Side-chain changes in a minibinder against sigma-70

The target is RNA polymerase subunit sigma-70 from Flavobacteriaceae.

Target sequence: MSTALTDLISGCKKGEARAQEKLFLEYRDALYTTSLKYCRNVEEAQDNVHDAFVIVFETIKKYKGAGSFAGWMQRIAINQAVKKYRNKKNEQLTEDPSWFSVAEDEPKWAQDCDLDQLLEAIQQLPDQYRLVFSLYVLDDHSHQEIADKLSVSIGTSKSNLHRAKVLLKKSLANKLMTKPA

Starting binder: SFKEEKRKAKKLLRKQRKELDELIDYSVANATPEKVIKMIKEAAMDFLRNQLEYVLKFAFKDN

Predicted structure:
């Protein structure tokens, strides 16, 4: 870790406003792109970035220099998004309507999909499916790590991943059929 | 084979993630704020794009 980064982190640990502002401006876009995968839309992703920075500044004294600092901050952003899901889980998730009847076809349209449409489709997944999909497929978490993080069984993590892929295929097929001009 | 290509693509994404994190941490230390912010934004968006391309190529085709 460079002397300049070490000094920046030290300033943030001391609560120096200029150091905190510099850290925010230089790391916010990395946390934003991470948050886009875990949140329902752009507004929630932006809110998650700000929530993550509150935690960063509250816990930066605990950063021990192991691994990358950007990686440490990414983990905080993911954990903030997960925390929002766990709070909603206490409010009960009993409705899961149309995906249950979806056939498991592999349509050719997936190869022609716009990346923005794919990201939007991920964001529109129900929370339990979006989180498992992004943790497992995009951010390289094992089913055991997901089970621990989301407080579900390994079997539930595997089943939710499968269902996430089914729902995502259906969502992408619908977007391509109704693609705006 | 498809399984081998999928494994290579996943390994490449892991390497790209590590390189992005190192780029951000290094750039904070060594560049002007305006250029750093733009460069980090572009690199982060490029990595997200690469992850989404991985999904299209590999996440739905396990056969």
């Amino acid at each position: 870790m460079s002397t300049a980064l070490t000094d920046l982190i030290s300033g943030c640990k001391k609560g120096e406003a200029r150091a905190q502002e510099k850290l925010f401006l230089e790391y916010r876009d990395a946390l934003y792109t991470t948050s886009l995968k875990y949140c329902r839309n752009v507004e929630e992703a932006q809110d998650n970035v700000h929530d993550a920075f509150v935690i960063v500044f509250e816990t930066i004294k605990k950063y021990k220099g192991a691994g990358s600092f950007a990686g440490w901050m990414q983990r905080i952003a993911i954990n903030q998004a997960v925390k929002k899901y766990r709070n909603k889980k206490n409010e009960q998730l009993t409705e899961d309507p149309s995906w249950f009847s979806v056939a498991e076809d592999e349509p050719k349209w997936a190869q022609d999909c716009d990346l923005d449409q794919l990201l939007e489709a991920i964001q529109q997944l129900p929370d339990q499916y979006r989180l498992v999909f992004s943790l497992y497929v995009l951010d390289d978490h094992s089913h055991q790590e997901i089970a621990d993080k989301l407080s579900v069984s390994i079997g539930t993590s595997k089943s939710n991943l499968h269902r996430a892929k089914v729902l995502l295929k259906k969502s992408l097929a619908n977007k391509l059929m109704t693609k705006p001009a | 084979s498809f399984k081998e290509e999928k494994r290579k693509a996943k390994k490449l994404l892991r390497k790209q993630r590590k390189e992005l994190d190192e780029l951000i941490d290094y750039s904070v230390a060594n560049a002007t704020p305006e250029k750093v912010i733009k460069m980090i934004k572009e690199a982060a968006m490029d990595f997200l794009r690469n992850q989404l391309e991985y999904v299209l190529k590999f996440a739905f085709k396990d056969n």

All structures and outcomes here are computed predictions, not laboratory measurements.

Step 1. L52V, in binder helix 2, ranks lower than the starting design, which remains the parent. Leucine reaches target L115, L118 and L119. The shorter valine misses L119, and binder E53 loses target L115, suggesting that this hydrophobic patch suits the longer side chain.

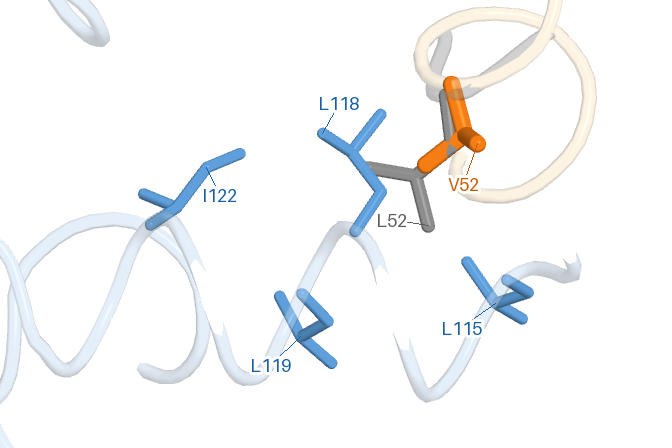
L52V beside target L115, L118, L119 and I122, with the old side chain gray, the new one orange and target residues blue. The close-ups each come from a single predicted structure, whose polar contacts are dashed; the description keeps to bonds found in a majority of the models.

Step 2. R14N in helix 1 and I37L in helix 2 leave predicted affinity about level, so the parent stays. Asparagine replaces a salt bridge to target D140 with a hydrogen bond, while leucine keeps target L25 and adds E26. Each plausibly preserves enough of the old chemistry.

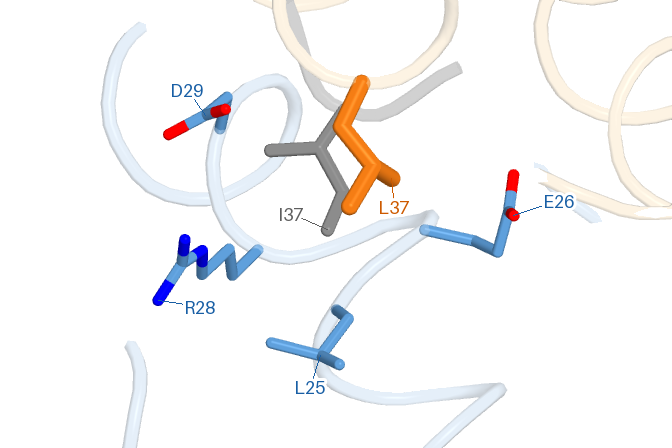
I37L beside target L25, E26, R28 and D29.

Step 3. R14P with R49K in helix 2 ranks far lower and is dropped. The parent's arginines meet target D140 and L115, respectively, but the variant cannot be placed reliably. Proline may disrupt helix 1, although its effect is not isolated.

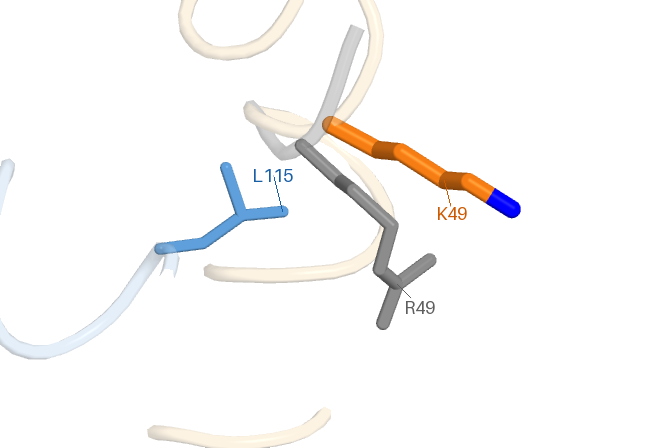
R49K beside target L115.

Step 4. With F60L in helix 2 and D62I in the following loop, predicted affinity increases, giving a new parent. Position 60 keeps target L168 and K169 and exchanges L172 for K165. Isoleucine takes over L172, giving up the aspartate's salt bridge to K165. The rearranged nonpolar packing may outweigh this loss and that of helix 1 hydrogen bonds to target S68 and Q74.

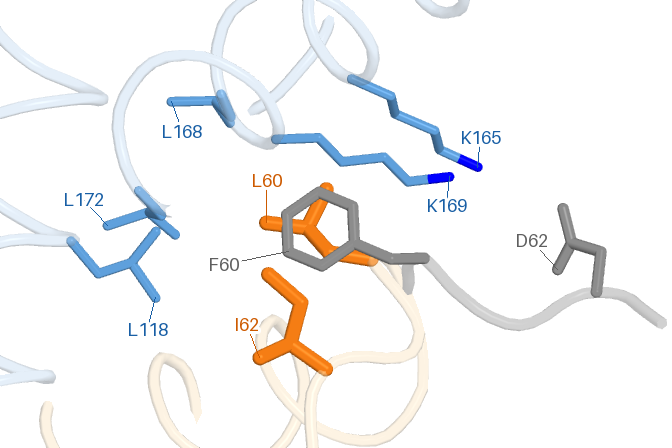
F60L and D62I beside target K165, L168, K169 and L172.

Step 5. V55T, in helix 2, is computed to be favorable and is carried forward. Threonine, shaped much like valine, retains target L118 and F133 but loses L138. Nearby, binder Q51 gains a hydrogen bond to target D139, and binder A59 meets target V137, so the benefit may be indirect.

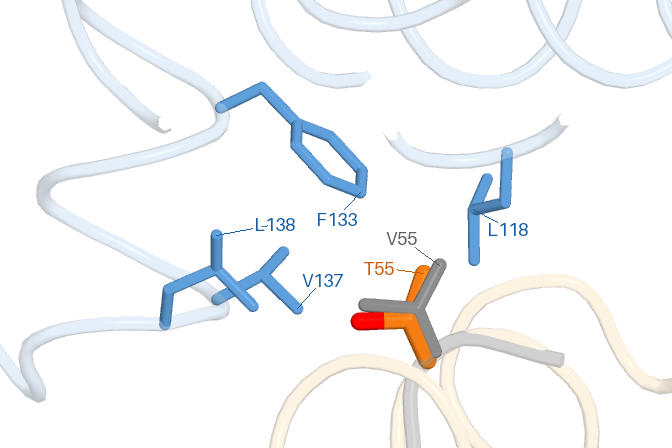
V55T beside target L118, F133, V137 and L138.

Step 6. D21Y in helix 1 with V36S in helix 2 ranks higher, and both join the parent. Where aspartate touches only target A70, tyrosine spreads across A70, G71 and Q74. Serine turns a packing contact with target E26 into a hydrogen bond, and binder R17 gains bonds to target D139 and the L138 backbone. Either broader aromatic coverage or better polar pairing could be responsible.

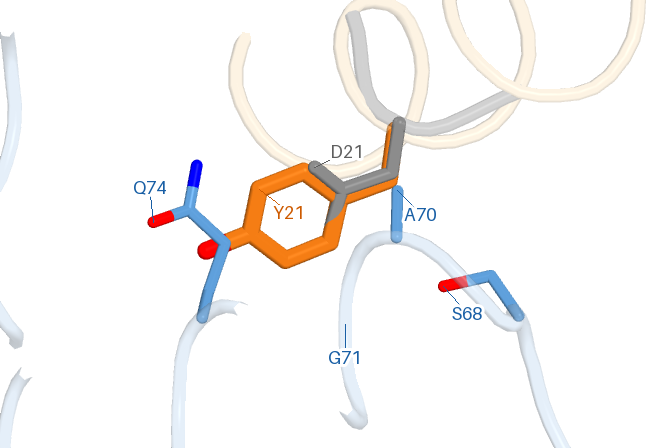
D21Y beside target S68, A70, G71 and Q74.

Step 7. K3E in helix 1 with T55V is computed to be roughly neutral and is not kept. Position 3 has no lasting target contact with either charge, and valine meets target L118 and F133 just as threonine does. Threonine's earlier advantage is not evident in this combination.

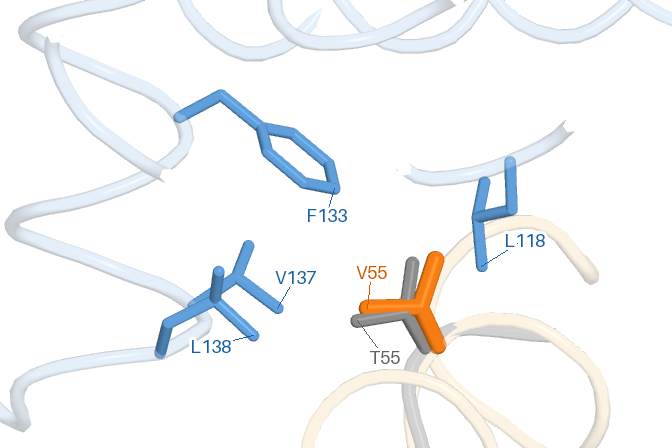
T55V beside target L118, F133, V137 and L138.

Step 8. D25L in helix 1 with A59E in helix 2 ranks alongside the parent, which stays. Leucine keeps target L5 but cannot make the aspartate's hydrogen bonds to Y27 and the backbone of F69 and A70. Glutamate retains target V137 and adds a salt bridge to K165. The loss and gain may cancel.

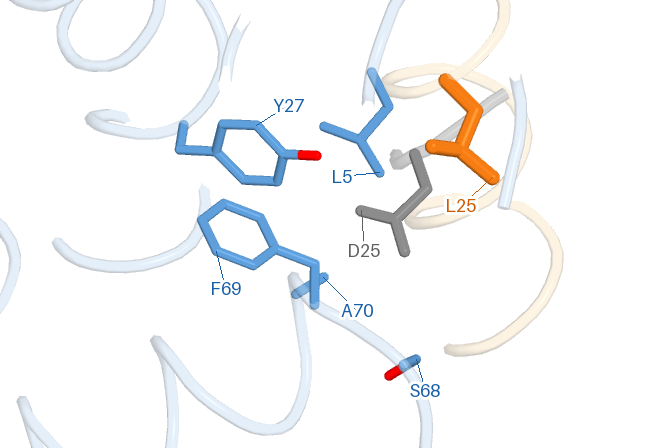
D25L beside target L5, Y27, F69 and A70.

Step 9. Predicted affinity decreases sharply with A29M in helix 1 and P33D in helix 2, and neither is kept. Both original residues only graze the target. Methionine settles against target T3 and L5, aspartate finds no stable partner, and the binder shifts, losing its links from R17 to target D139, S36 to target E26 and I37 to target L25. Added bulk, or a negative charge near target E26, could cause the shift.

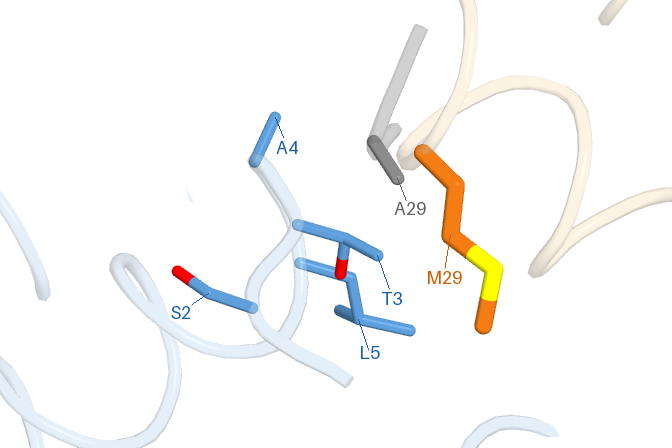
A29M beside target S2, T3, A4 and L5.

Step 10. I62E, in the terminal loop, leaves the ranking essentially unchanged, and the parent stands. The nonpolar contact with target L172 gives way to a glancing one with K165. Binder L52 regains target L119, and the binder L60 backbone bonds to target K169, perhaps compensating.

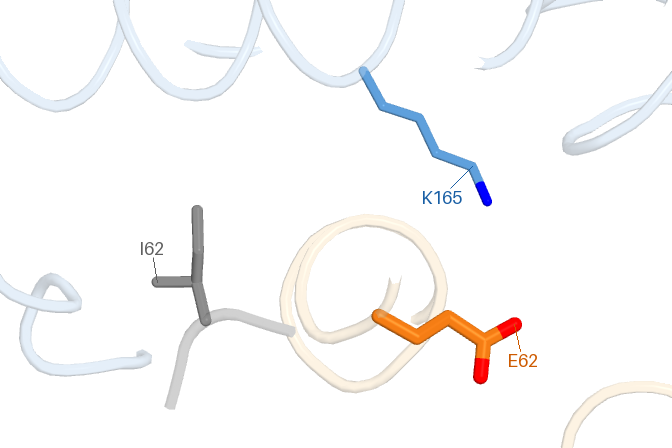
I62E beside target K165, with the old binder superimposed on the new pose.

Step 11. I37H, in helix 2, is computed to be strongly unfavorable and is discarded. Isoleucine lies against target L25 and E26, whereas histidine offers only a hydrogen bond to E26. That bond appears to be a poor substitute for aliphatic packing.

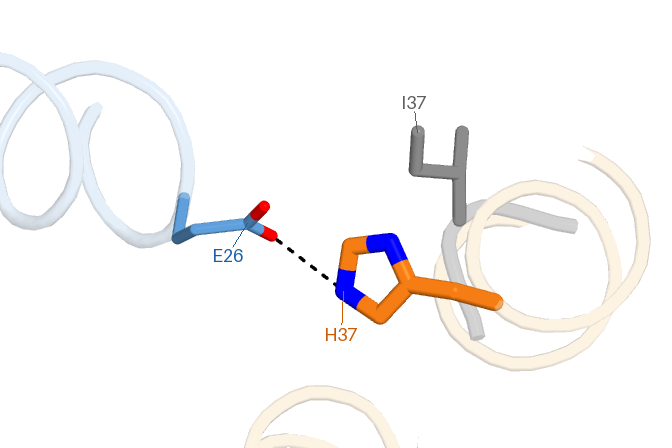
I37H beside target E26, with the old binder superimposed on the new pose.

Step 12. M45K in helix 2 with I62D ranks about level, leaving the parent in place. Lysine only brushes target T33, where methionine rests more fully. Aspartate trades target L172 for a salt bridge to K165, suggesting that the loop can use either kind of contact.

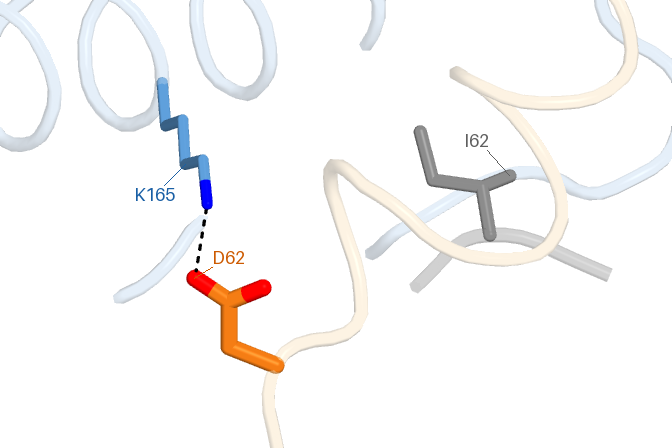
I62D beside target K165, with the old binder superimposed on the new pose.

Step 13. R14P and R17Y, both in helix 1, rank far lower together and are dropped. Tyrosine retains the hydrogen bond to the target L138 backbone, but the arginines' salt bridges to D140 and D139 disappear. Lost charge pairing and helix distortion by proline are both plausible causes.

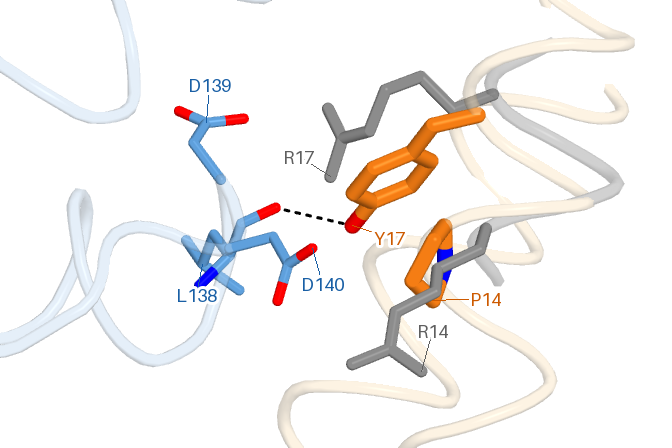
R14P and R17Y beside target L138, D139 and D140.

Step 14. Predicted affinity holds about steady with M45S and L56D in helix 2, and the parent is retained. Their respective contacts with target T33 and L118 become marginal, while binder L48 and L52 pick up target T33 and L119. These neighbors may make up the difference.

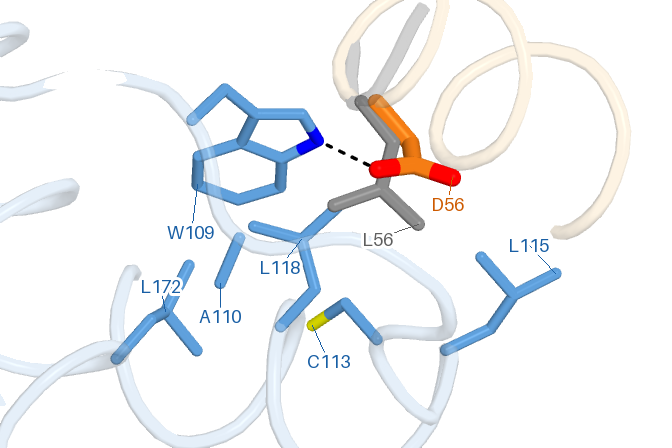
L56D beside target W109, A110, C113 and L118.

Step 15. L48M, in helix 2, is computed to be about neutral and is not carried forward. Leucine meets target K37, and the flexible methionine also reaches T33, L36 and L119. The contacts do not explain why this wider reach brings no gain.

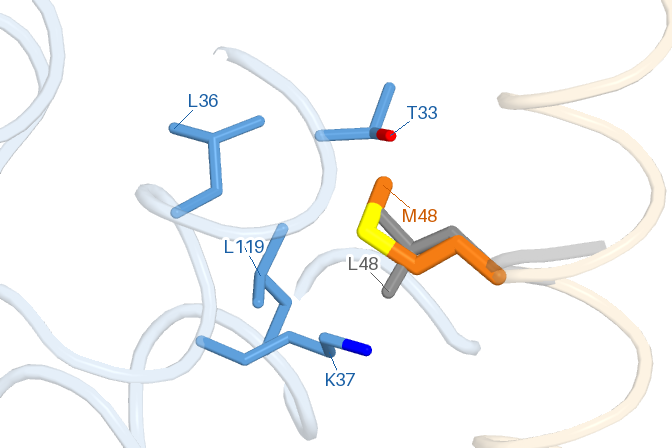
L48M beside target T33, L36, K37 and L119.

Step 16. With A29F in helix 1 and Q51L in helix 2, predicted affinity decreases, so the parent stays. Phenylalanine firms up a faint contact with target A4. Leucine still touches target L138 but forfeits glutamine's hydrogen bonds to K37, D139 and the L138 backbone. Losing that network is a likely cause, though neither change is tested alone.

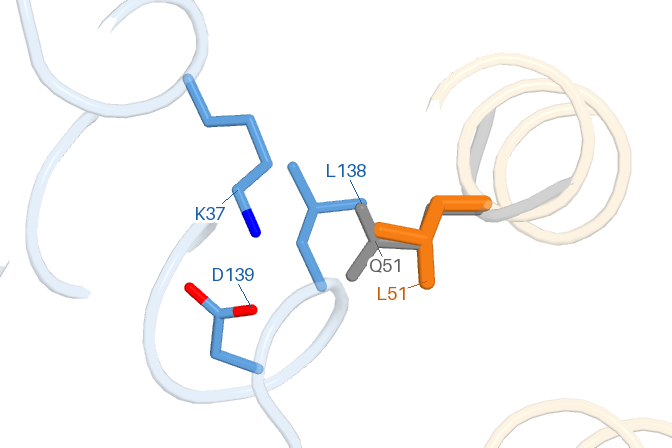
Q51L beside target K37, L138 and D139.

Step 17. R17V in helix 1 with T55I in helix 2 ranks far lower and is discarded. Valine loses the arginine's bonds to target D139 and the L138 backbone. Isoleucine keeps target L118 and F133 and adds L138, while binder Q51 loses its hydrogen bond to target D139. Depriving that carboxylate of these partners may outweigh the added packing.

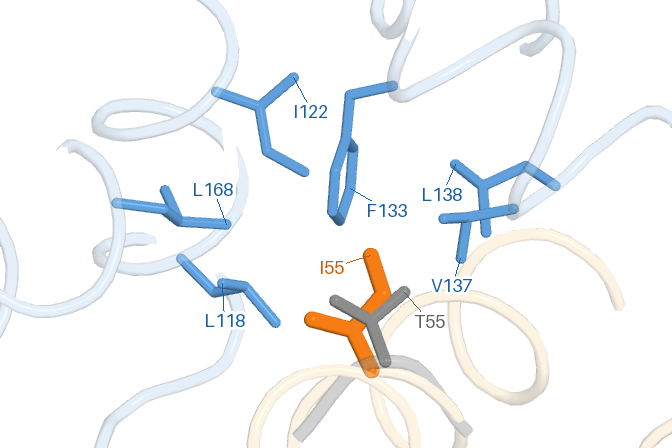
T55I beside target L118, F133 and L138.

The best design is the parent formed in step 6. It carries D21Y, V36S, V55T, F60L and D62I, and ranks far higher than the start.

Final binder: SFKEEKRKAKKLLRKQRKELYELIDYSVANATPEKSIKMIKEAAMDFLRNQLEYTLKFALKIN

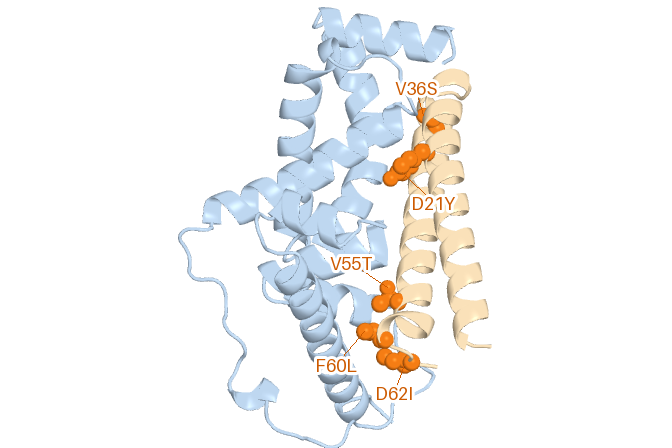
The final complex, with the target pale blue, the binder pale orange and side chains that differ from the start as orange spheres.

The predictions favor a binder that pairs nonpolar packing with a polar network around target D139 and D140. The clearest evidence, from single changes, supports an aliphatic residue at binder position 37 against target L25, and leucine at 52 against target L115 and L118. Binder position 55 suits a compact side chain, with threonine preferred to valine in one comparison and level in another.

Paired changes suggest keeping binder R17 and Q51 as partners for target D139, and arginine or another hydrogen-bond donor at 14 for target D140. They also favor binder Y21 together with S36, and L60 together with I62, although position 62 accepts acidic residues too. Binder positions 45, 48 and 56 tolerate the replacements tried.

The predictions disfavor shortening binder L52 to valine and placing histidine at 37. They also weigh against combinations that put proline at 14, strip the polar groups that pair with target D139, or set methionine at 29 alongside aspartate at 33.